Scientist: The target is a bacterial four helix bundle protein: MENDRKKFKAEFKNKIYRWVLNLLKFIDGLPKDSISRNLGNQLIRSGTSILANYVEAHFSNSRKDFAYYFRTALRSANESKVWLALLRDMGRSKKETINILLKELQEIAAILASSLITIKNRR

The starting nanobody is: QLQLVESGGGLVQAGGSLRLSCTASGSAYAMGWFRQGPGKEREFVAVILSNGSSTYYVDSVKGRFTISRDNAKNTLYLQMNSLKSEDTAVYYCAALSPDDIDWDLYWGKGTRVTVSS

Co-folded model of the target and the binder:
């Protein structure tokens, strides 16, 4: 149903938005050492790119552009996973806090992957 | 080229269970199940990421179907419980892997599931 698709789209956008806000708050609390600052800056870029590309997808006028933005959002999610894992394994934050962000990020990535498969399969 | 082979389809009564398997010739970032019912377009069922725990399901199968994967065997599973006539379809395994620029999509040939009343 068209209404169900609009509702899902809005709810998923909000899920990404809330995750990005939680990510930025987490980065704000990182230690001020060189590694934390550099990984934090990479994570800001990659994490906000997920939301930016998701929003751009829904302003696109073609299926090809739509798929491009979802692909880019998924790659940004994978990049963000790497930076979070490094911060965790280097001991730059509480393991529990990072694992919550990682779990939610992976849920977002699963949805993006399912959408990309669906888009690429459509004629 | 990643090759995917489904198995486990068959005839089952409503309320019954089936377990589908999909063996891949290699690893993939994401693997999932899609299905095509009679006269319908292929639709998403479930997906699981390479970590083996990050999943997403279509609403109509939540609580009834469980997707899992064994990365050591490159095998994807779909446990289907409380089957309904609406679940009758050809079930396809899909895999998504990154290349240098894009994401490559691979499909199996499908396995038929028929749910009778």

Colleague: All structures and outcomes here are computed predictions, untested by experiment.

Scientist: The first step is I to R at position 101 of the binder, where the isoleucine makes a backbone hydrogen bond to target R71. What is the expected effect on binding?

Colleague: It is likely improved, so this variant becomes the parent, the design that further mutations build on. R101 only grazes target R71 and R75, so the contacts don't explain the gain.

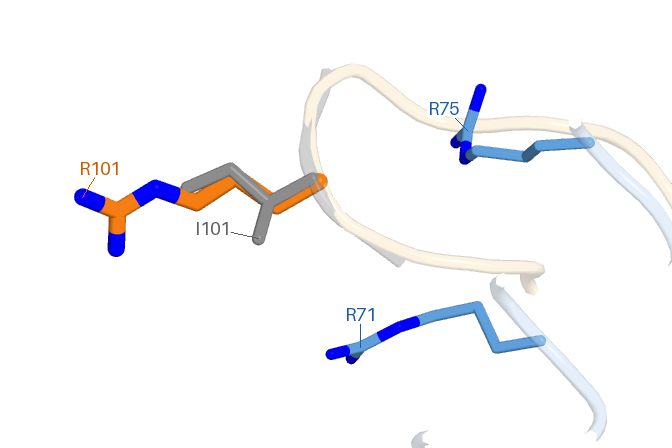
I to R at position 101 beside target R71 and R75, with the old side chain gray, the new one orange and target residues blue. Dashes in these pictures mark polar contacts in a single prediction; the discussion ignores those that don't recur across predictions.

Scientist: W103 rests against target R71, L74, R75 and L116, with a backbone hydrogen bond to K120. Does W to E at position 103 make the modelled association less stable?

Colleague: Yes, it is predicted to be far less stable, so W103 stays. No reliable pose emerges. A small, charged glutamate probably cannot replace a broad ring that covers leucines and the nonpolar stems of arginines.

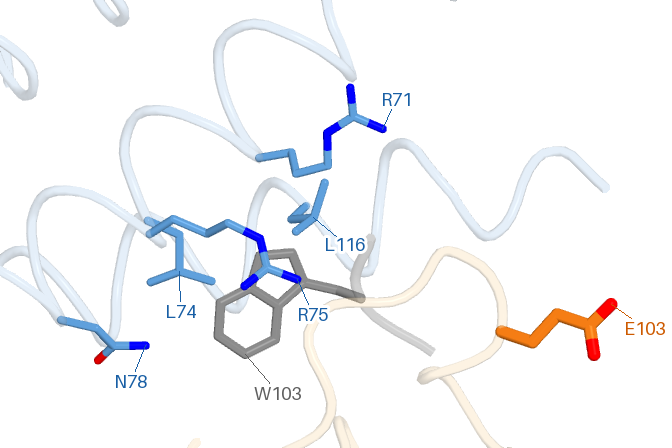
W to E at position 103, laid onto the parent's pose, with target R71, L74, R75 and L116.

Scientist: R101 has just that light contact with target R71 and R75. Suppose R to V at position 101 is introduced. What happens?

Colleague: Predicted binding weakens sharply, with no dependable pose, and R101 is kept. Such sparse contacts don't account for the loss, especially as the starting design has the similar isoleucine here.

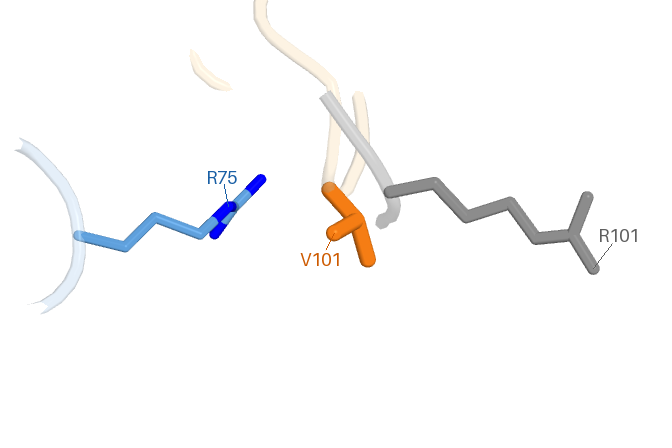
R to V at position 101, laid onto the parent's pose, near target R75.

Scientist: Y29 lies against target L74 and N78 and hydrogen bonds to N78. Is weaker binding predicted for Y to H at position 29?

Colleague: Yes, much weaker binding is expected, so tyrosine remains. The binder's placement becomes uncertain. Histidine's smaller, more polar ring may be unable to cover the leucine while also reaching the asparagine.

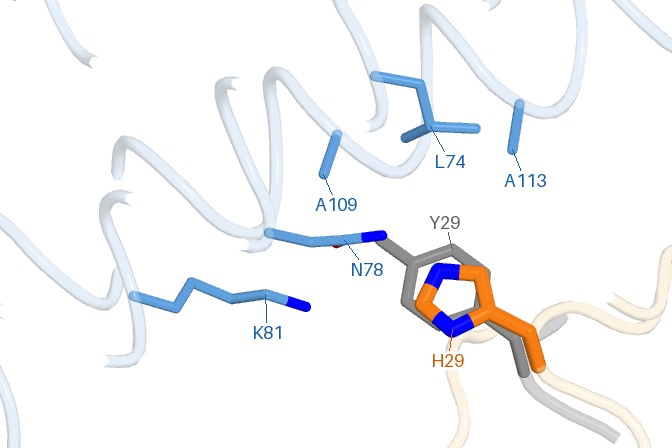
Y to H at position 29, with target L74, N78, K81, A109 and A113.

Scientist: D102 sits against target R71, forms salt bridges with R71 and K120, and makes a backbone hydrogen bond to R75. Is D to F at position 102 predicted to give tighter binding?

Colleague: No, modelled binding is far looser, and the parent is unchanged. There is no trustworthy pose. Phenylalanine has no charge to pair with those basic side chains, which likely explains the loss.

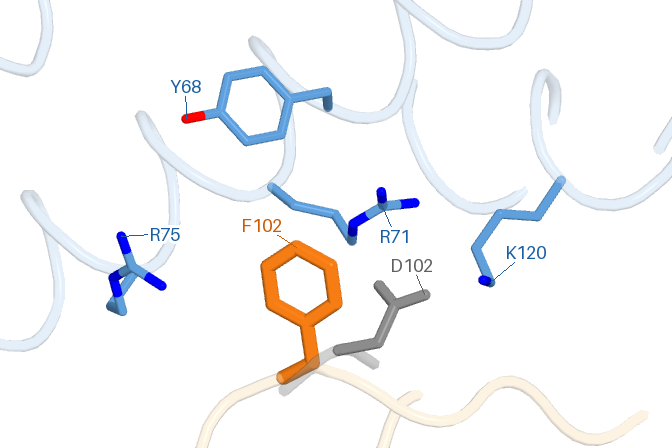
D to F at position 102, with target Y68, R71, R75 and K120.

Scientist: D99 makes a backbone hydrogen bond to target R75. What is expected of D to G at position 99?

Colleague: Binding is predicted to improve over the parent, and G99 is carried forward. It has no lasting contact with the target, so any benefit seems indirect. Glycine allows backbone angles that other residues disfavor, which might help the loop settle.

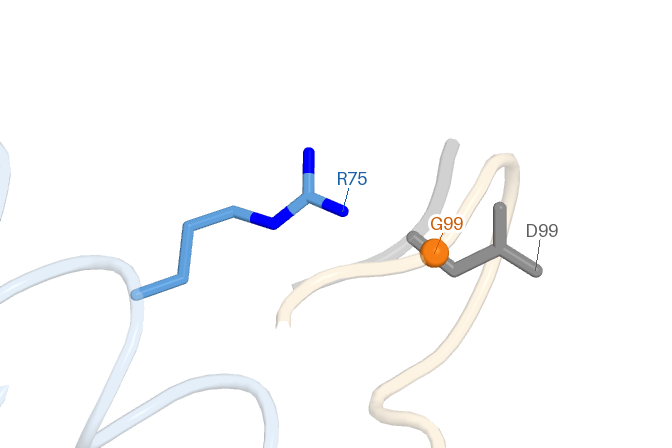
D to G at position 99, near target R75.

Scientist: L105 leans on target I117 and K120. Does L to V at position 105 destabilize the modelled association?

Colleague: No, the computed association becomes more stable, and V105 joins R101 and G99 in the parent. Valine touches the same target residues. Its shorter, branched side chain may fit more comfortably at this end of the helix.

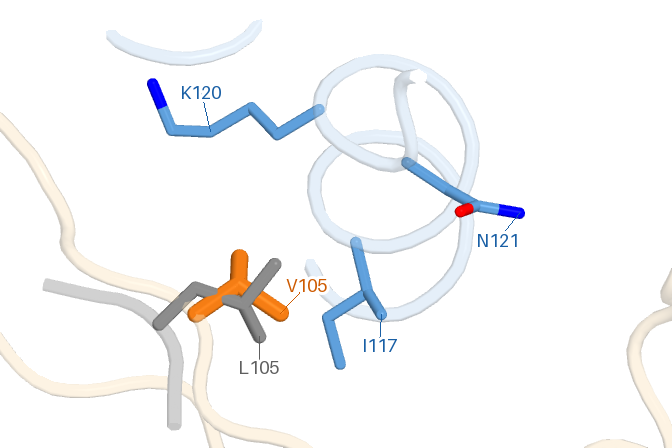
L to V at position 105, with target I117, K120 and N121.

Scientist: L49 covers target A109 and A110. Suppose the next step is L to M at position 49. What happens to binding?

Colleague: It is expected to weaken greatly, so L49 stays. Methionine meets the same alanines, and binder S53 even gains a hydrogen bond to target Q106, so the contacts leave the drop unexplained. Possibly the more flexible chain costs more to hold in place.

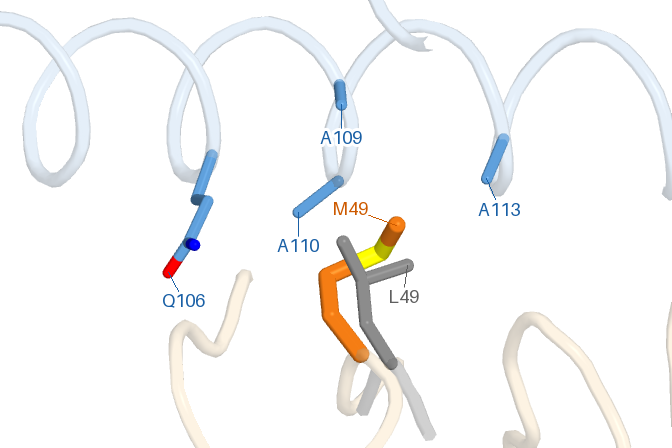
L to M at position 49, with target Q106, A109, A110 and A113.

Scientist: D102 still lies against target R71 and pairs with the charges of R71 and K120. Is poorer binding expected from D to Y at position 102?

Colleague: Yes, far poorer binding is predicted, and aspartate is retained. Tyrosine makes no persistent target contact. As with phenylalanine, losing the negative charge is a plausible cause, though added bulk could also matter.

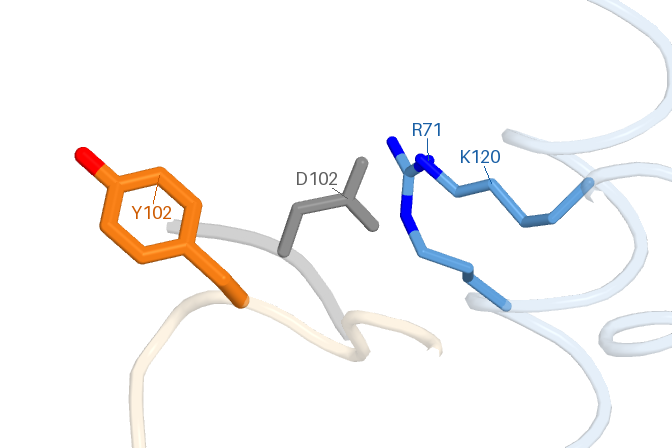
D to Y at position 102, with target R71 and K120.

Scientist: Y29 contacts target L74 and N78, with its hydrogen bond to N78. With Y to W at position 29, is the nanobody expected to bind more tightly?

Colleague: No, less tightly in the prediction, so the parent stands. Tryptophan still lies against both residues but lacks the hydrogen bond, and binder V47 loses contact with target S114. A large ring seems to do only part of tyrosine's job.

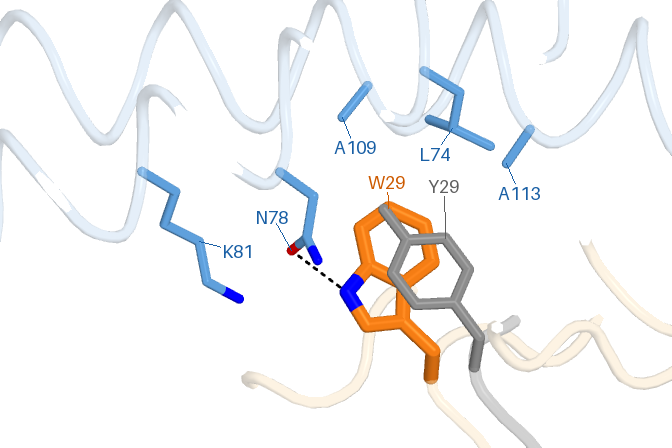
Y to W at position 29, with target L74, N78, K81, A109 and A113.

Scientist: Take that same tyrosine on target L74 and N78. What is the expected outcome of Y to N at position 29?

Colleague: Predicted binding is severely impaired, and Y29 is kept. Asparagine only brushes target N78 and no longer reaches L74, although binder S54 gains a hydrogen bond to target Q106. A polar group is probably of little use here without the ring's reach and surface.

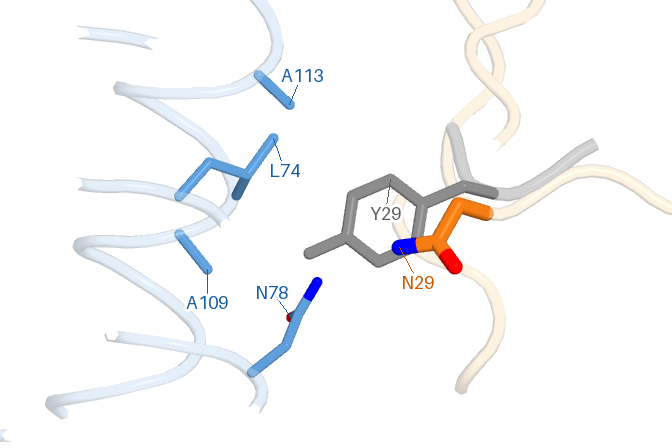
Y to N at position 29, with target L74, N78, A109 and A113.

Scientist: L96 nestles against target A113, L116 and I117. Does L to Q at position 96 make the predicted complex less stable?

Colleague: Yes, much less stable as modelled, so leucine remains. The variant cannot be placed with any certainty. That target patch is nonpolar, and burying an amide there would probably strip away its water without offering hydrogen bonds in return.

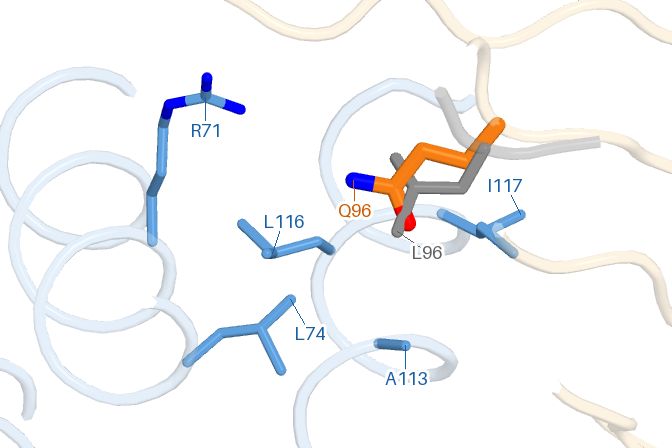
L to Q at position 96, with target R71, L74, A113, L116 and I117.

Scientist: V105 touches target I117 and K120. Suppose V to W at position 105 is introduced. How does binding respond?

Colleague: It is predicted to weaken, and V105 stays. The binder adopts a different pose, with W105 against target L86 and hydrogen bonded to D89. The bulky ring may not fit the original site, consistent with valine faring better than leucine.

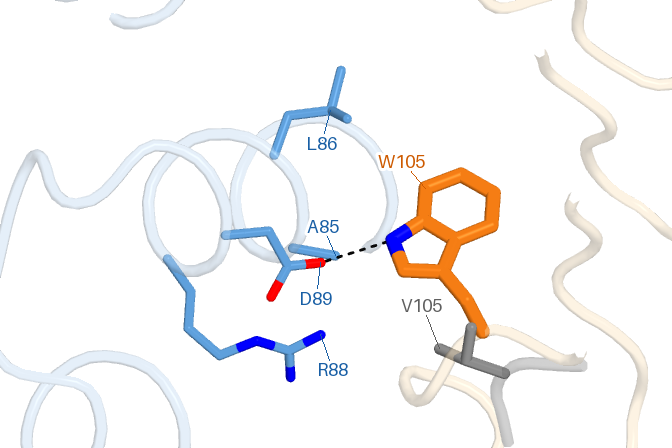
V to W at position 105, with the parent laid onto the new pose, near target A85, L86, R88 and D89.

Scientist: A30 makes only glancing contact with target A113. With A to W at position 30, is the variant predicted to bind less well?

Colleague: Yes, far weaker binding is expected, so alanine is retained. No convincing pose appears. Light contact need not mean spare room, and tryptophan may crowd either the target helix or the binder's own neighboring residues.

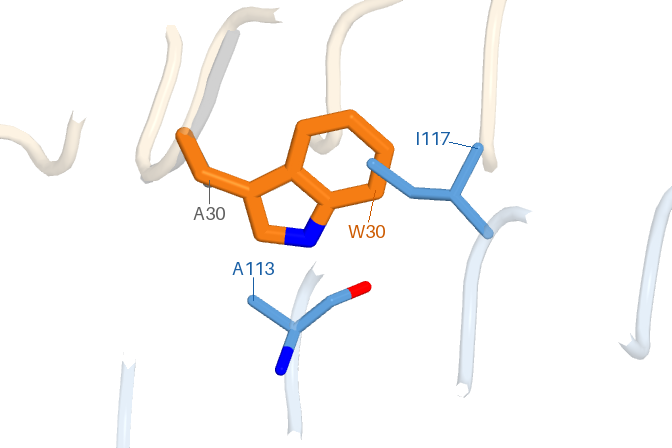
A to W at position 30, laid onto the parent's pose, with target A113 and I117.

Scientist: T55 just skims target A110. Is T to L at position 55 expected to tighten binding?

Colleague: No, computed binding is looser, and T55 is kept. Leucine only brushes target E107 and A110. Binder Y56 gains contact with target E107 but loses F8, while binder F34 loses target T118. The mutation may shift nearby packing while adding little of its own.

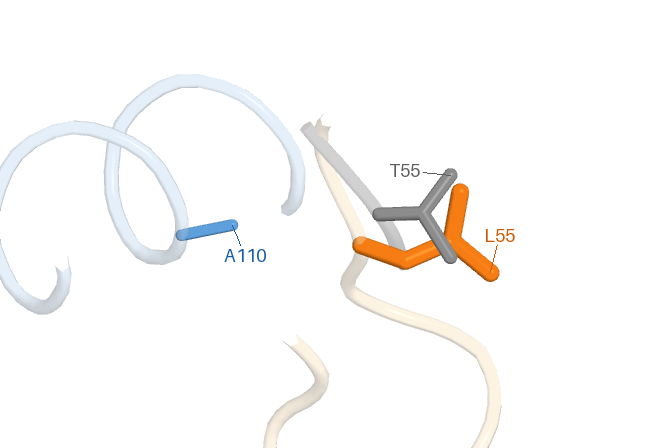
T to L at position 55, near target A110.

Scientist: Back to Y29, lying on target L74 and hydrogen bonded to N78. What is expected of Y to R at position 29?

Colleague: Modelled binding is greatly impaired, so the parent keeps tyrosine. The pose is unresolved. Arginine has length and can donate hydrogen bonds, but its flexible, charged chain is probably a poor substitute for a flat ring against leucine.

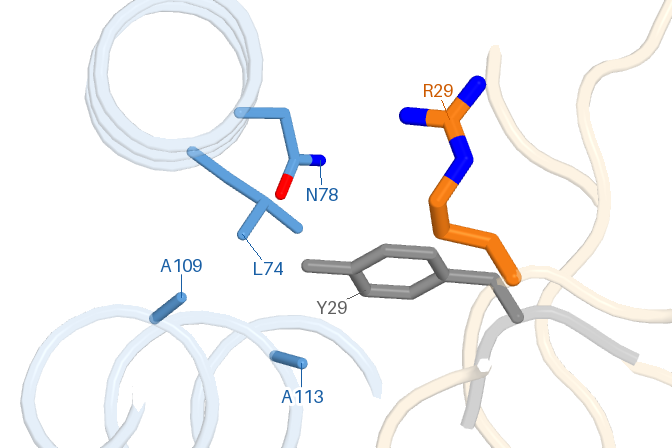
Y to R at position 29, with target L74, N78, A109 and A113.

Scientist: Y56 rests on target F8 and I111. Does Y to F at position 56 make the computed association less stable?

Colleague: No, predicted stability is about the same, and the parent keeps Y56. Phenylalanine preserves both contacts, which suggests that the ring does the work here and the hydroxyl adds little.

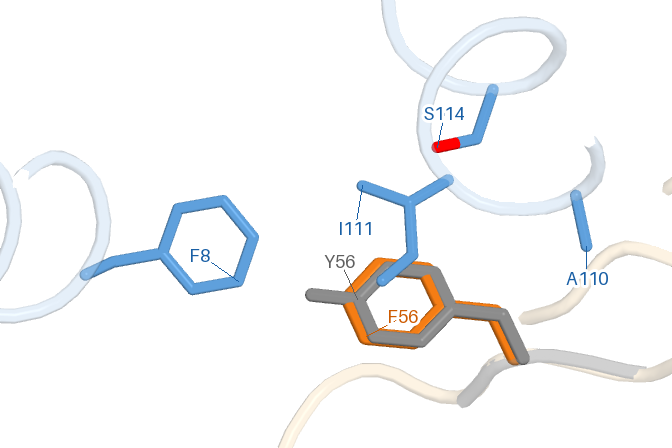
Y to F at position 56, with target F8, A110, I111 and S114.

Scientist: Which design comes out best overall?

Colleague: The one combining D to G at position 99, I to R at position 101 and L to V at position 105. It is predicted to bind far better than the starting nanobody, with a confidently modelled interface.

Its sequence is: QLQLVESGGGLVQAGGSLRLSCTASGSAYAMGWFRQGPGKEREFVAVILSNGSSTYYVDSVKGRFTISRDNAKNTLYLQMNSLKSEDTAVYYCAALSPGDRDWDVYWGKGTRVTVSS

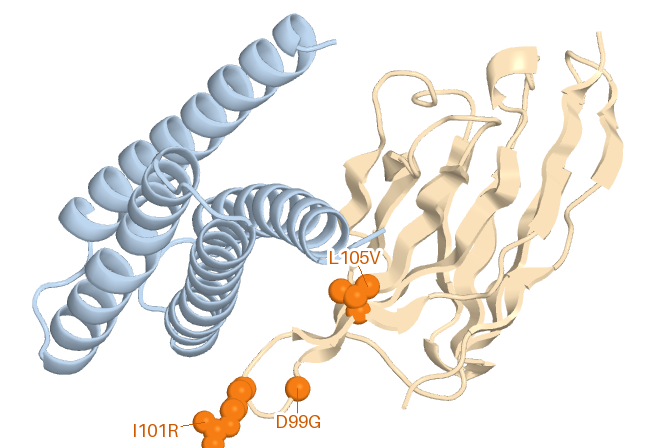
The final complex, with the target pale blue, the binder pale orange and the side chains that differ from the start as orange spheres.

Scientist: So what does this target want from a binder?

Colleague: The predictions favor a largely nonpolar face along the target helix that runs through A109 to K120. Binder L49 covers target A109 and A110, binder L96 meets target A113, L116 and I117, and a compact valine at position 105 suits target I117 and K120. Binder F34, F44, V47, S54 and W107 also line this helix, though no step tests them.

They also favor aromatic rings in particular places: tryptophan at 103 across target R71, L74 and L116, tyrosine at 29 to cover target L74 and hydrogen bond to N78, and either tyrosine or phenylalanine at 56 against target F8 and I111. Aspartate at 102 supplies the negative charge for target R71 and K120. Glycine at 99 and arginine at 101 are preferred despite little direct contact.

The predictions argue against glutamine at 96 or glutamate at 103, aromatic rings at 102, tryptophan's bulk at 30 or 105, and every replacement tried at 29. Even mild-looking choices, such as methionine at 49, leucine at 55 or valine at 101, are expected to weaken binding.